# Designing a minibinder against a loop-rich face of TsaE

A phenylalanine on a surface loop is the landmark of this site on TsaE, a tRNA threonylcarbamoyladenosine biosynthesis protein from Fibrobacterota. The site also includes a glycine-rich loop and a cluster of charged side chains. Every structure and binding verdict here comes from computation, with no experiment behind it.

Target sequence, possibly a single domain: MVTITHSVEETRELGARFASEVKPGDVYALEGDLGAGKTEFVRGFSEALGADAPVKSPSFSIINIYSTSKFPVYHFDFYRLNDPSELSEIGFYEYLSSDGVCLIEWGTMFPDVLPENTRVIRFEDEGGDKRRIEYPQ

Starting binder, 91 residues: GKVEKAYEVLLEALKAYQEGMEIKYAMEEGDKELKRRFDEVVAEHDRIADELRKRYYELDREEQKELKDRIRRKAKGEDEEVQRYLLSVLN

Co-folded model of the target and the binder:
Amino acid sequence: MVTITHSVEETRELGARFASEVKPGDVYALEGDLGAGKTEFVRGFSEALGADAPVKSPSFSIINIYSTSKFPVYHFDFYRLNDPSELSEIGFYEYLSSDGVCLIEWGTMFPDVLPENTRVIRFEDEGGDKRRIEYPQ
Amino acid sequence: GKVEKAYEVLLEALKAYQEGMEIKYAMEEGDKELKRRFDEVVAEHDRIADELRKRYYELDREEQKELKDRIRRKAKGEDEEVQRYLLSVLN
Repeated sequence: MVTITHSVEETRELGARFASEVKPGDVYALEGDLGAGKTEFVRGFSEALGADAPVKSPSFSIINIYSTSKFPVYHFDFYRLNDPSELSEIGFYEYLSSDGVCLIEWGTMFPDVLPENTRVIRFEDEGGDKRRIEYPQ
Repeated sequence: GKVEKAYEVLLEALKAYQEGMEIKYAMEEGDKELKRRFDEVVAEHDRIADELRKRYYELDREEQKELKDRIRRKAKGEDEEVQRYLLSVLN
């Protein structure tokens, strides 16, 4: 399926729509180049669940954890990893087996570590405010 | 112009990031003073990064492309940690 967004607010609204259908244990890999809107999607998603903290890129760590009204959101950025072995050090596999939801920016960098139920969402920057966002049905 | 201002904000974000990582690498568990200092630098970085993101979305198509090209050129001259930061700050 494809959604075209025309503003950062619309990208957040798409994230909120995903949050309305999310189930515990869901895993999303977010793919897209610099400036494509991945973190804004995570913001809309997490805020719709009532996240307890401002959503931001995990700049100083590989993971940010947001408590919500339903279940925690585990927000990763794999681009910050030197090596996939670092994932066990931060407890990534424990988060995958939990009842939380994983949102993994650049998640397909290490596809072998992802479960089969991972949904890949692809973000394309079409210039200005316009983004093309592709996801499975 | 708008691109130059956004790039200046990016460089400020990078400086705050590097300061924060230096504190993080020096910090030991239970060091309350370094933890407090780290949290302050993280908050400052996040404010600057939000300003960068705001400016980015105010740029038109050609200006966004120009900023991204400058970021990529800057990243090529840096070590891997800084490179990874620069190429992900506008995720």

The binder's helices 1 and 2 surround that phenylalanine, target F60. Helix 3 runs past target L34 and D125 to G128, and helix 4 lies on target Y79 and R80. The terminal binder residue, N91, reaches target K38, T39, D77 and E105.

All mutations are in the binder. Each variant is built on and compared with the reference, meaning the best design so far, which is initially the starting sequence.

## The loop around target F60

With D46Y and Y85M, predicted binding is sharply reduced. Binder D46 forms a salt bridge with target K56. Tyrosine gives up that charge pairing, although it adds packing on target S59 and F60 and hydrogen bonds to the loop backbone. Position 85 only grazes the target with either side chain, but nearby binder L90 loses its backbone bond to target G35. The new contacts apparently fail to cover the losses.

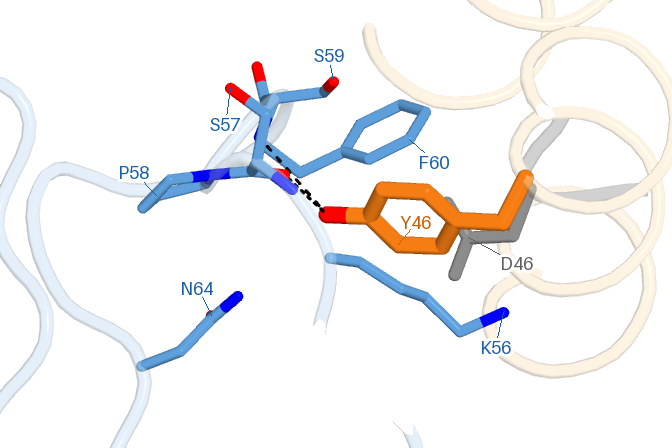
D46Y beside target K56, S57, S59 and F60, with the old side chain gray, the new one orange and target residues blue. Dashes in these pictures mark polar contacts in a single prediction; the discussion ignores those that don't recur across predictions.

The pair Y17P and F38Y also comes out far behind in the prediction. Proline still touches target F60, but tyrosine at 38 hardly does, and binder M21 and K24 both lose hold of it. Proline lacks a backbone NH and may distort helix 1, which would explain the effect on its neighbors.

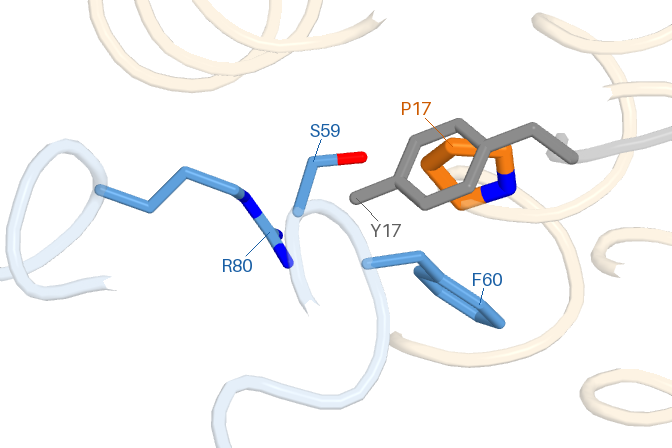
Y17P with target S59, F60 and R80.

## Helices 3 and 4

A variant carrying I71P and E80L is far inferior by the score. The complex cannot be placed with confidence. Binder I71 normally rests on target L34, whereas binder E80 has no consistent partner. A proline disrupting helix 3 is a plausible cause, though the leucine may contribute.

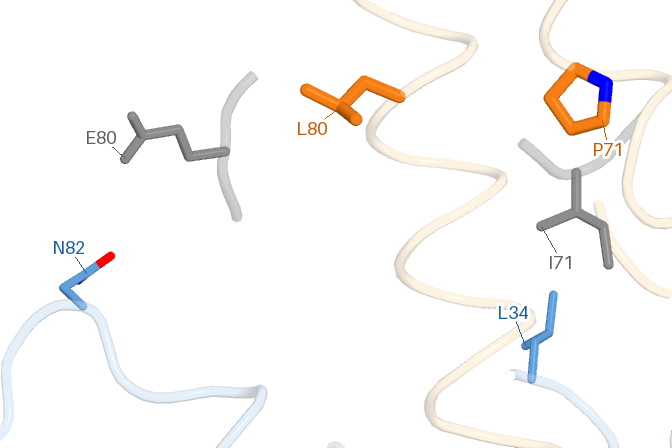
I71P and E80L laid onto the reference pose, with target L34 and N82.

Combining D46E with Q64R is expected to reduce affinity greatly. The longer glutamate still contacts target K56 but no longer makes the salt bridge, so keeping the charge does not guarantee the pairing. Arginine at 64 keeps the bond to the target G128 backbone and gains a salt bridge with target D125, but approaches the positive target R131. Binder I71 also slips off target L34.

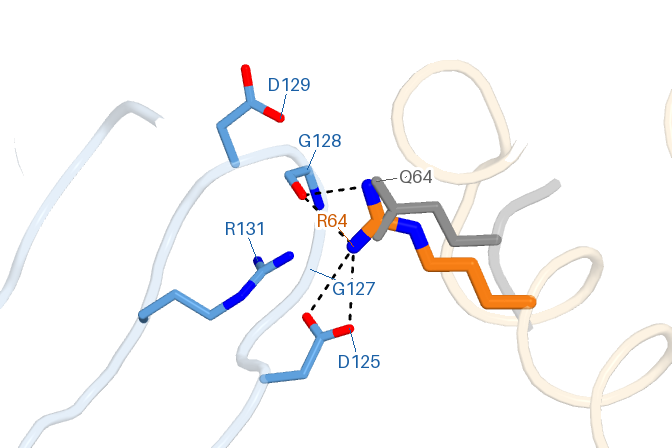
Q64R among target D125, G128 and R131.

With Q64N and R84K, predicted binding is improved. The shorter asparagine keeps the hydrogen bond to the target G128 backbone while giving up packing there. Lysine preserves arginine's contacts with target Y79, R80 and N82 and adds a bond to the target L81 backbone. Binder Y57 also gains packing on target D129 and R131. Smaller side chains may let the surfaces settle together, though neither mutation can be credited alone. Both enter the reference.

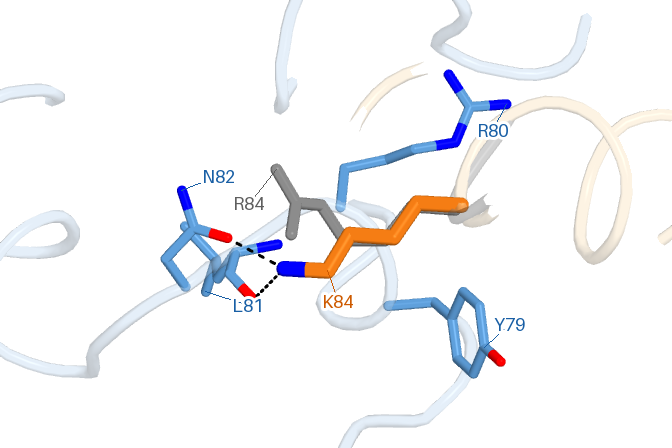
R84K with target Y79, R80, L81 and N82.

## Helix 2 and its neighbors

G20M together with D50E falls far behind in the prediction. No reliable binding pose emerges. In the reference, binder G20 just brushes target F60 and binder D50 pairs with target R43. Methionine could crowd the space around F60, while glutamate keeps the charge but changes its reach.

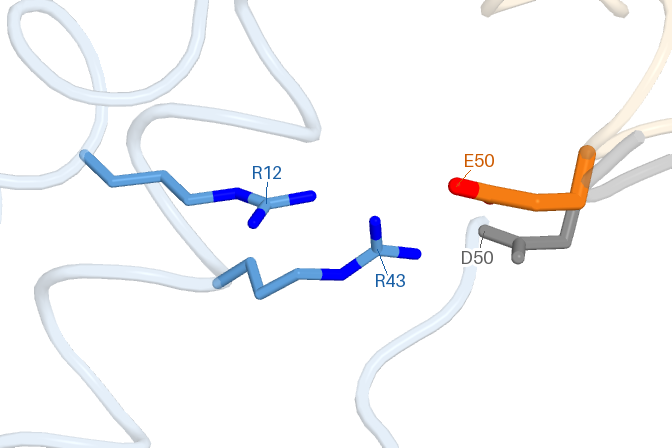
D50E near target R12 and R43.

For Y17V plus Y56N, the expected loss of affinity is large. The model finds no convincing arrangement of the two proteins. Binder Y17 packs on target F60, while binder Y56 lies on target G35 and hydrogen bonds to target D125. Both replacements are shorter and lack a ring, so two separate supports may weaken at once.

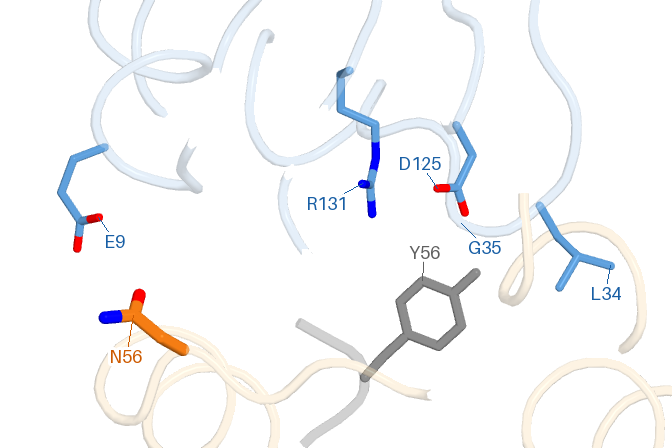
Y56N laid onto the reference pose, with target L34, G35, D125 and R131.

Y56G with V89D is likewise much inferior by the score. Again the binder's placement is uncertain. Glycine removes both the ring against target G35 and the hydroxyl for target D125, and tends to destabilize helices. Binder V89 has only a glancing contact with target R80, so the tyrosine looks like the greater loss.

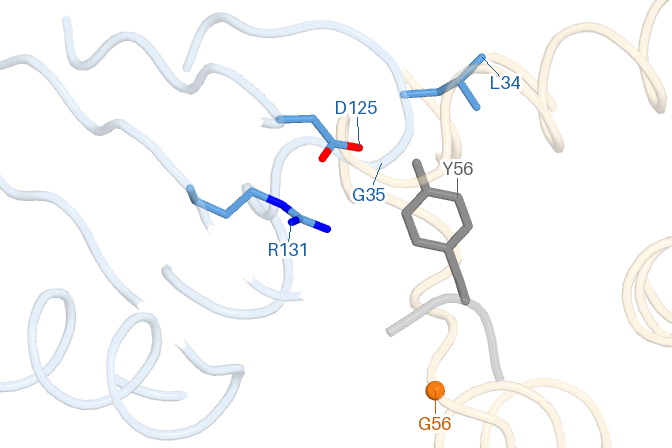
Y56G laid onto the reference pose, with target L34, G35, D125 and R131.

When F38L is paired with K68E, predicted binding is severely reduced. This variant has no dependable pose either. Leucine removes one of the rings touching target F60. Binder K68 normally lies along target L34 and forms a salt bridge with target D125, so glutamate would probably turn an attraction into a repulsion.

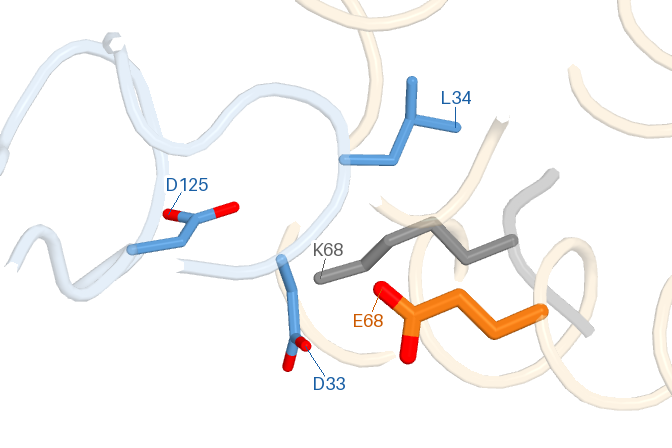
K68E near target D33, L34 and D125.

## The C-terminal end and its supporting contacts

K84R and N91D come out behind in the prediction. Restoring arginine loses the packing on target Y79 and the bond to the target L81 backbone. Aspartate at 91 gains a salt bridge with target K38, but sits close to the acidic target D77 and E105, to which asparagine donates hydrogen bonds. Binder L90 also loses its bond to target G35. The pocket's acids may outweigh its lysine.

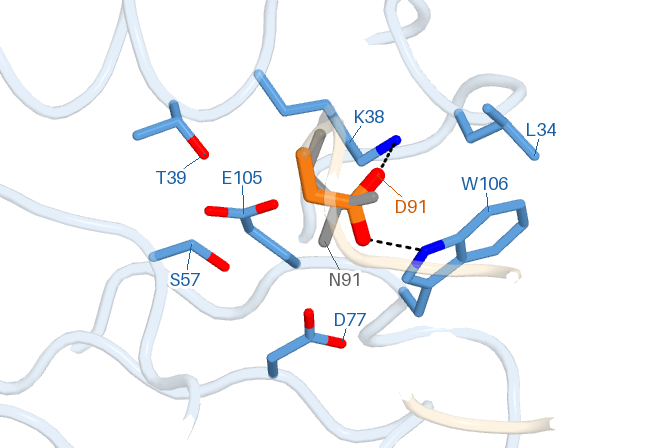
N91D with target K38, T39, D77, E105 and W106.

Pairing K68V with N91D is also expected to reduce affinity. Valine keeps the contact with target L34 but cannot form the salt bridge to target D125. Aspartate repeats its trade of attraction to target K38 for repulsion from D77 and E105, and binder L90 again loses its backbone bond. The repetition casts suspicion on N91D without isolating it.

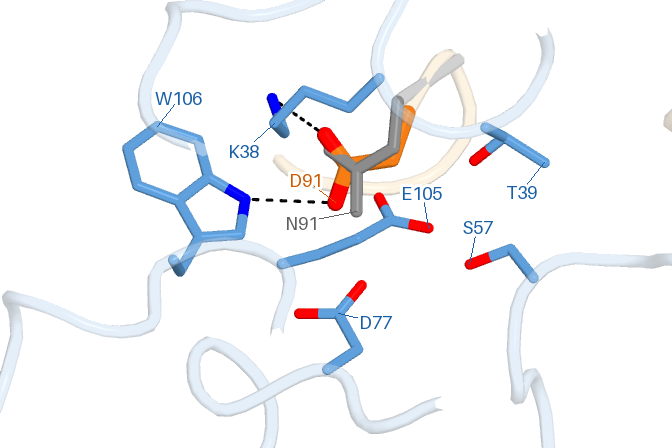
N91D, from the K68V variant, with target K38, D77 and E105.

The variant with F38M and L90Y is inferior by the score. Methionine still packs on target F60. Tyrosine retains leucine's contacts with target L34 and G35 and adds packing on G35. Farther away, however, binder R61 and N64 lose their contacts with target G127 and G128. The bulkier ring may shift the binder enough to loosen that edge.

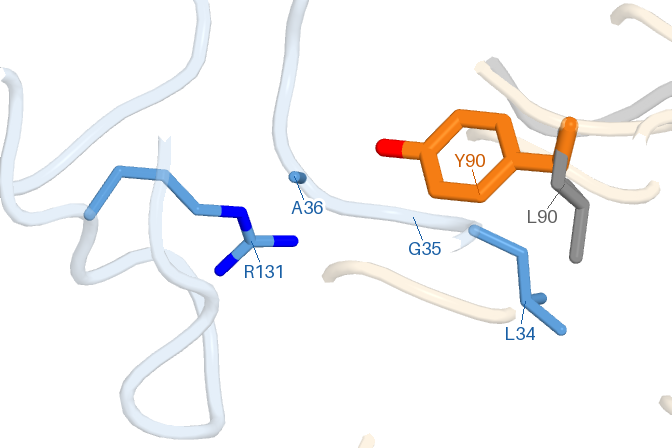
L90Y beside target L34, G35, A36 and R131.

Predicted binding is reduced by N64S with K84I. Serine appears too short to keep the bond to the target G128 backbone, and binder R61 leaves target G127. Isoleucine still packs on target Y79 and R80, but has no side-chain donor for target L81 or N82. Both mutations thus remove hydrogen bonds present in the reference.

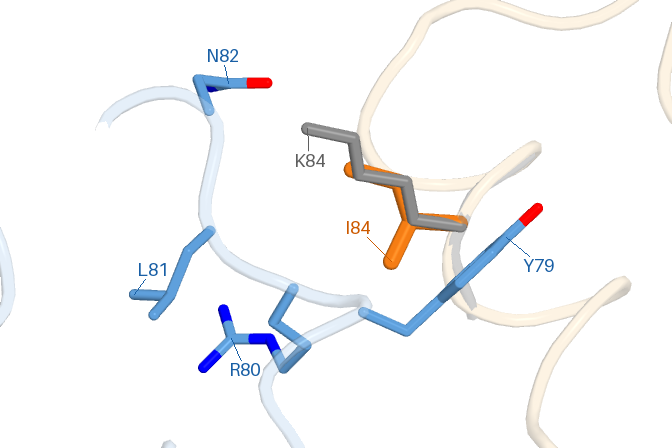
K84I against target Y79, R80, L81 and N82.

Y17L and N91L leave the design far behind in the prediction. The modelled complex becomes unreliable. Leucine at 17 removes an aromatic partner of target F60. At 91 it puts a nonpolar side chain where asparagine bonds to target D77 and E105, probably leaving those charges poorly satisfied.

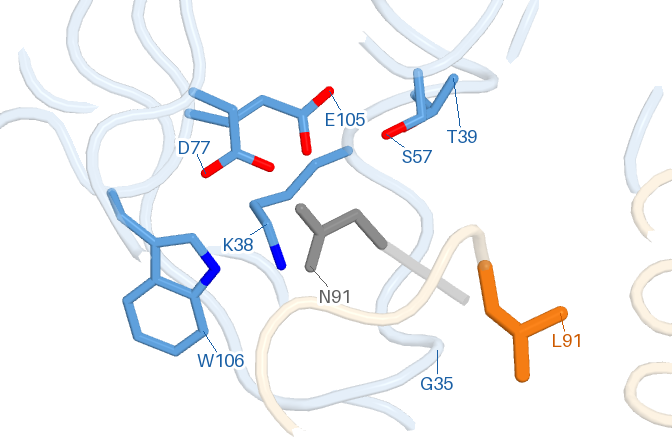
N91L with target K38, T39, D77 and E105.

## Across the two flanks of the site

H45Q combined with I71A is expected to reduce affinity substantially. No trustworthy pose is found. Binder H45 sets its ring against target F60, a contact that flexible glutamine may not reproduce. Binder I71 only skims target L34 in this reference, so contacts say little about the alanine, which might instead weaken the binder's own packing.

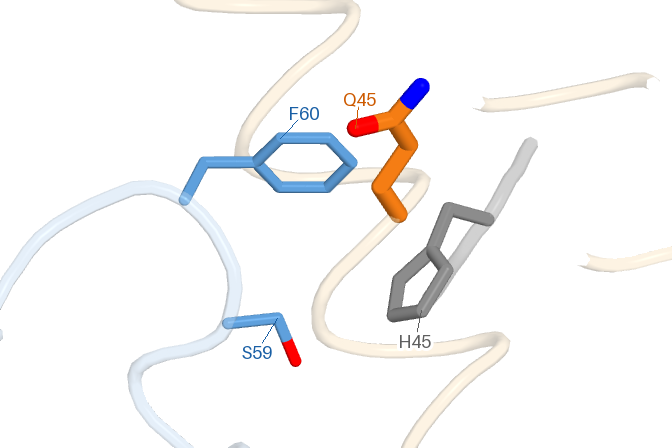
H45Q laid onto the reference pose, with target S59 and F60.

With L87N and N91G, the variant is far inferior by the score. Asparagine at 87 keeps the packing on target Y79 and adds a hydrogen bond to it. Glycine at 91 abandons target T39, D77 and E105, leaving a backbone bond to target K38. Binder R53, N64 and K84 also lose contacts, suggesting that emptying the terminal pocket loosens the wider interface.

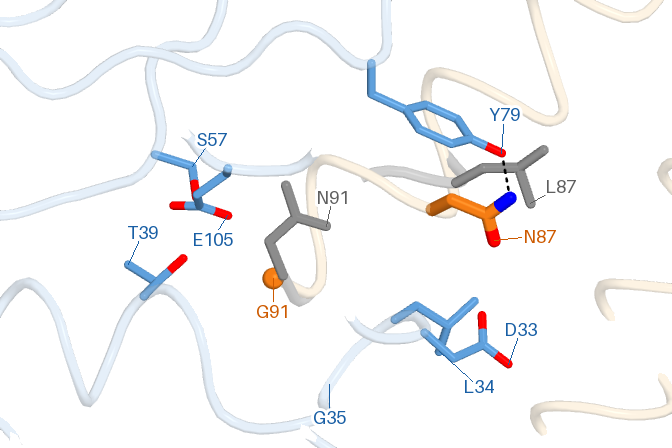
N91G and L87N with target T39, Y79 and E105.

Y17S plus K24F brings a large reduction in predicted binding. Serine scarcely reaches target F60. Phenylalanine at 24 cannot make lysine's hydrogen bond to the F60 backbone and finds no stable contact of its own. A ring added here evidently does not make up for these losses.

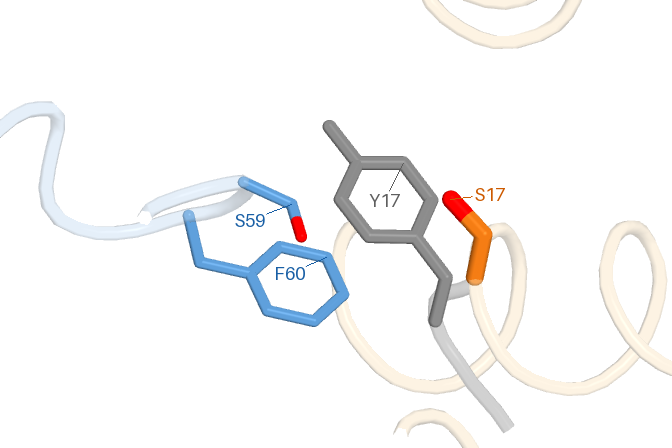
Y17S near target S59 and F60.

The combination of F38L and D50E comes out ahead in the prediction. Leucine makes no lasting target contact, and glutamate keeps the salt bridge with target R43 while approaching the acidic target E40. These contacts do not explain the gain. Both mutations previously appeared in variants that fell far behind, which now points toward their partners, K68E and G20M, although context may matter. F38L and D50E join the reference.

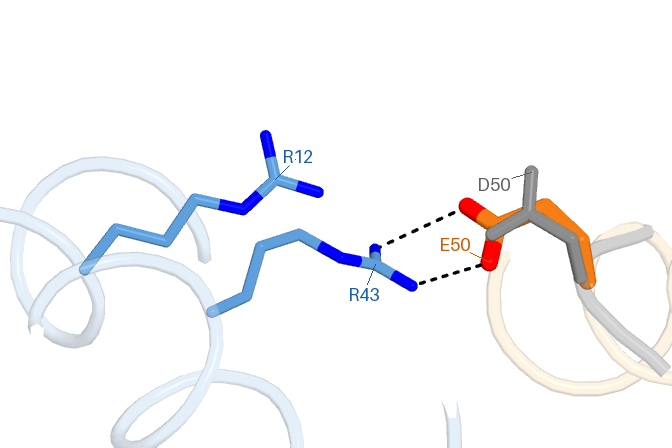
D50E, from the F38L variant, with target R12 and R43.

E50Q with K84Y is expected to lower affinity by a wide margin. Neutral glutamine escapes the repulsion from target E40 but loses the salt bridge to target R43 and all regular contact. Tyrosine keeps target R80 and N82 but lets go of Y79 and the L81 backbone. Binder N91 also stops packing on target E105. The acid at 50 may be worth its awkward neighbor, though K84Y could share the cost.

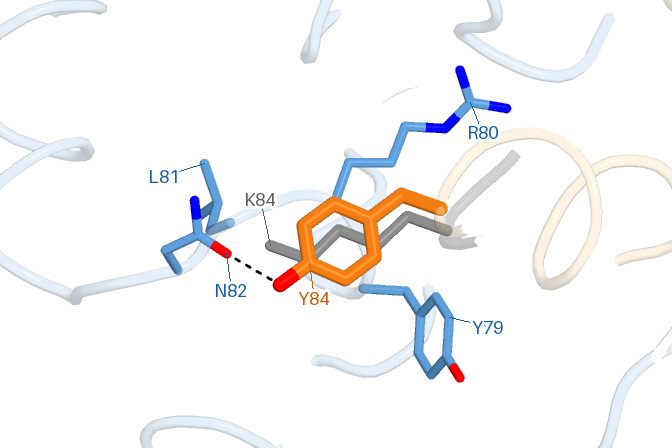
K84Y with target Y79, R80, L81 and N82.

## The interface as a whole

The best design carries F38L, D50E, Q64N and R84K. Its predicted binding is improved over the start, and its interface is modelled with confidence.

Final sequence: GKVEKAYEVLLEALKAYQEGMEIKYAMEEGDKELKRRLDEVVAEHDRIAEELRKRYYELDREENKELKDRIRRKAKGEDEEVQKYLLSVLN

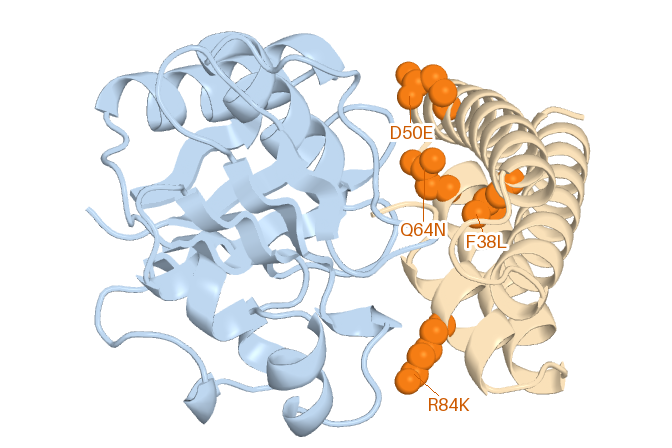
The final complex, with the target pale blue, the binder pale orange and side chains that differ from the start as orange spheres.

Because mutations come in pairs, preferences at individual positions remain inferences. Around target F60, the predictions favor packing from binder Y17, M21, V42 and H45, with K24 bonding to the loop backbone and glycine kept at 20. The ring at binder position 38 appears dispensable.

On helix 2, they favor aspartate at 46 for target K56, an acid at 50 for target R43, and tyrosine at 56 to span target G35 and D125. Binder Y57 adds broad packing. On helix 3, a short amide at 64 suits the target G128 backbone, while lysine at 68 supplies both a hydrocarbon stretch for target L34 and a charge for D125.

Toward the C-terminus, they favor lysine at 84, which combines packing on target Y79 and R80 with hydrogen bonds to L81 and N82. Leucine at 90 keeps a backbone bond to target G35, and asparagine at 91 offers a neutral donor and acceptor to the pocket formed by target K38, D77 and E105.

The predictions argue against prolines within these helices, acids at binder positions 68 and 91, a nonpolar or missing side chain at 91, and replacing the tyrosines at 17 and 56. They also give little support for adding bulk that wins a local contact while established hydrogen bonds or salt bridges are lost.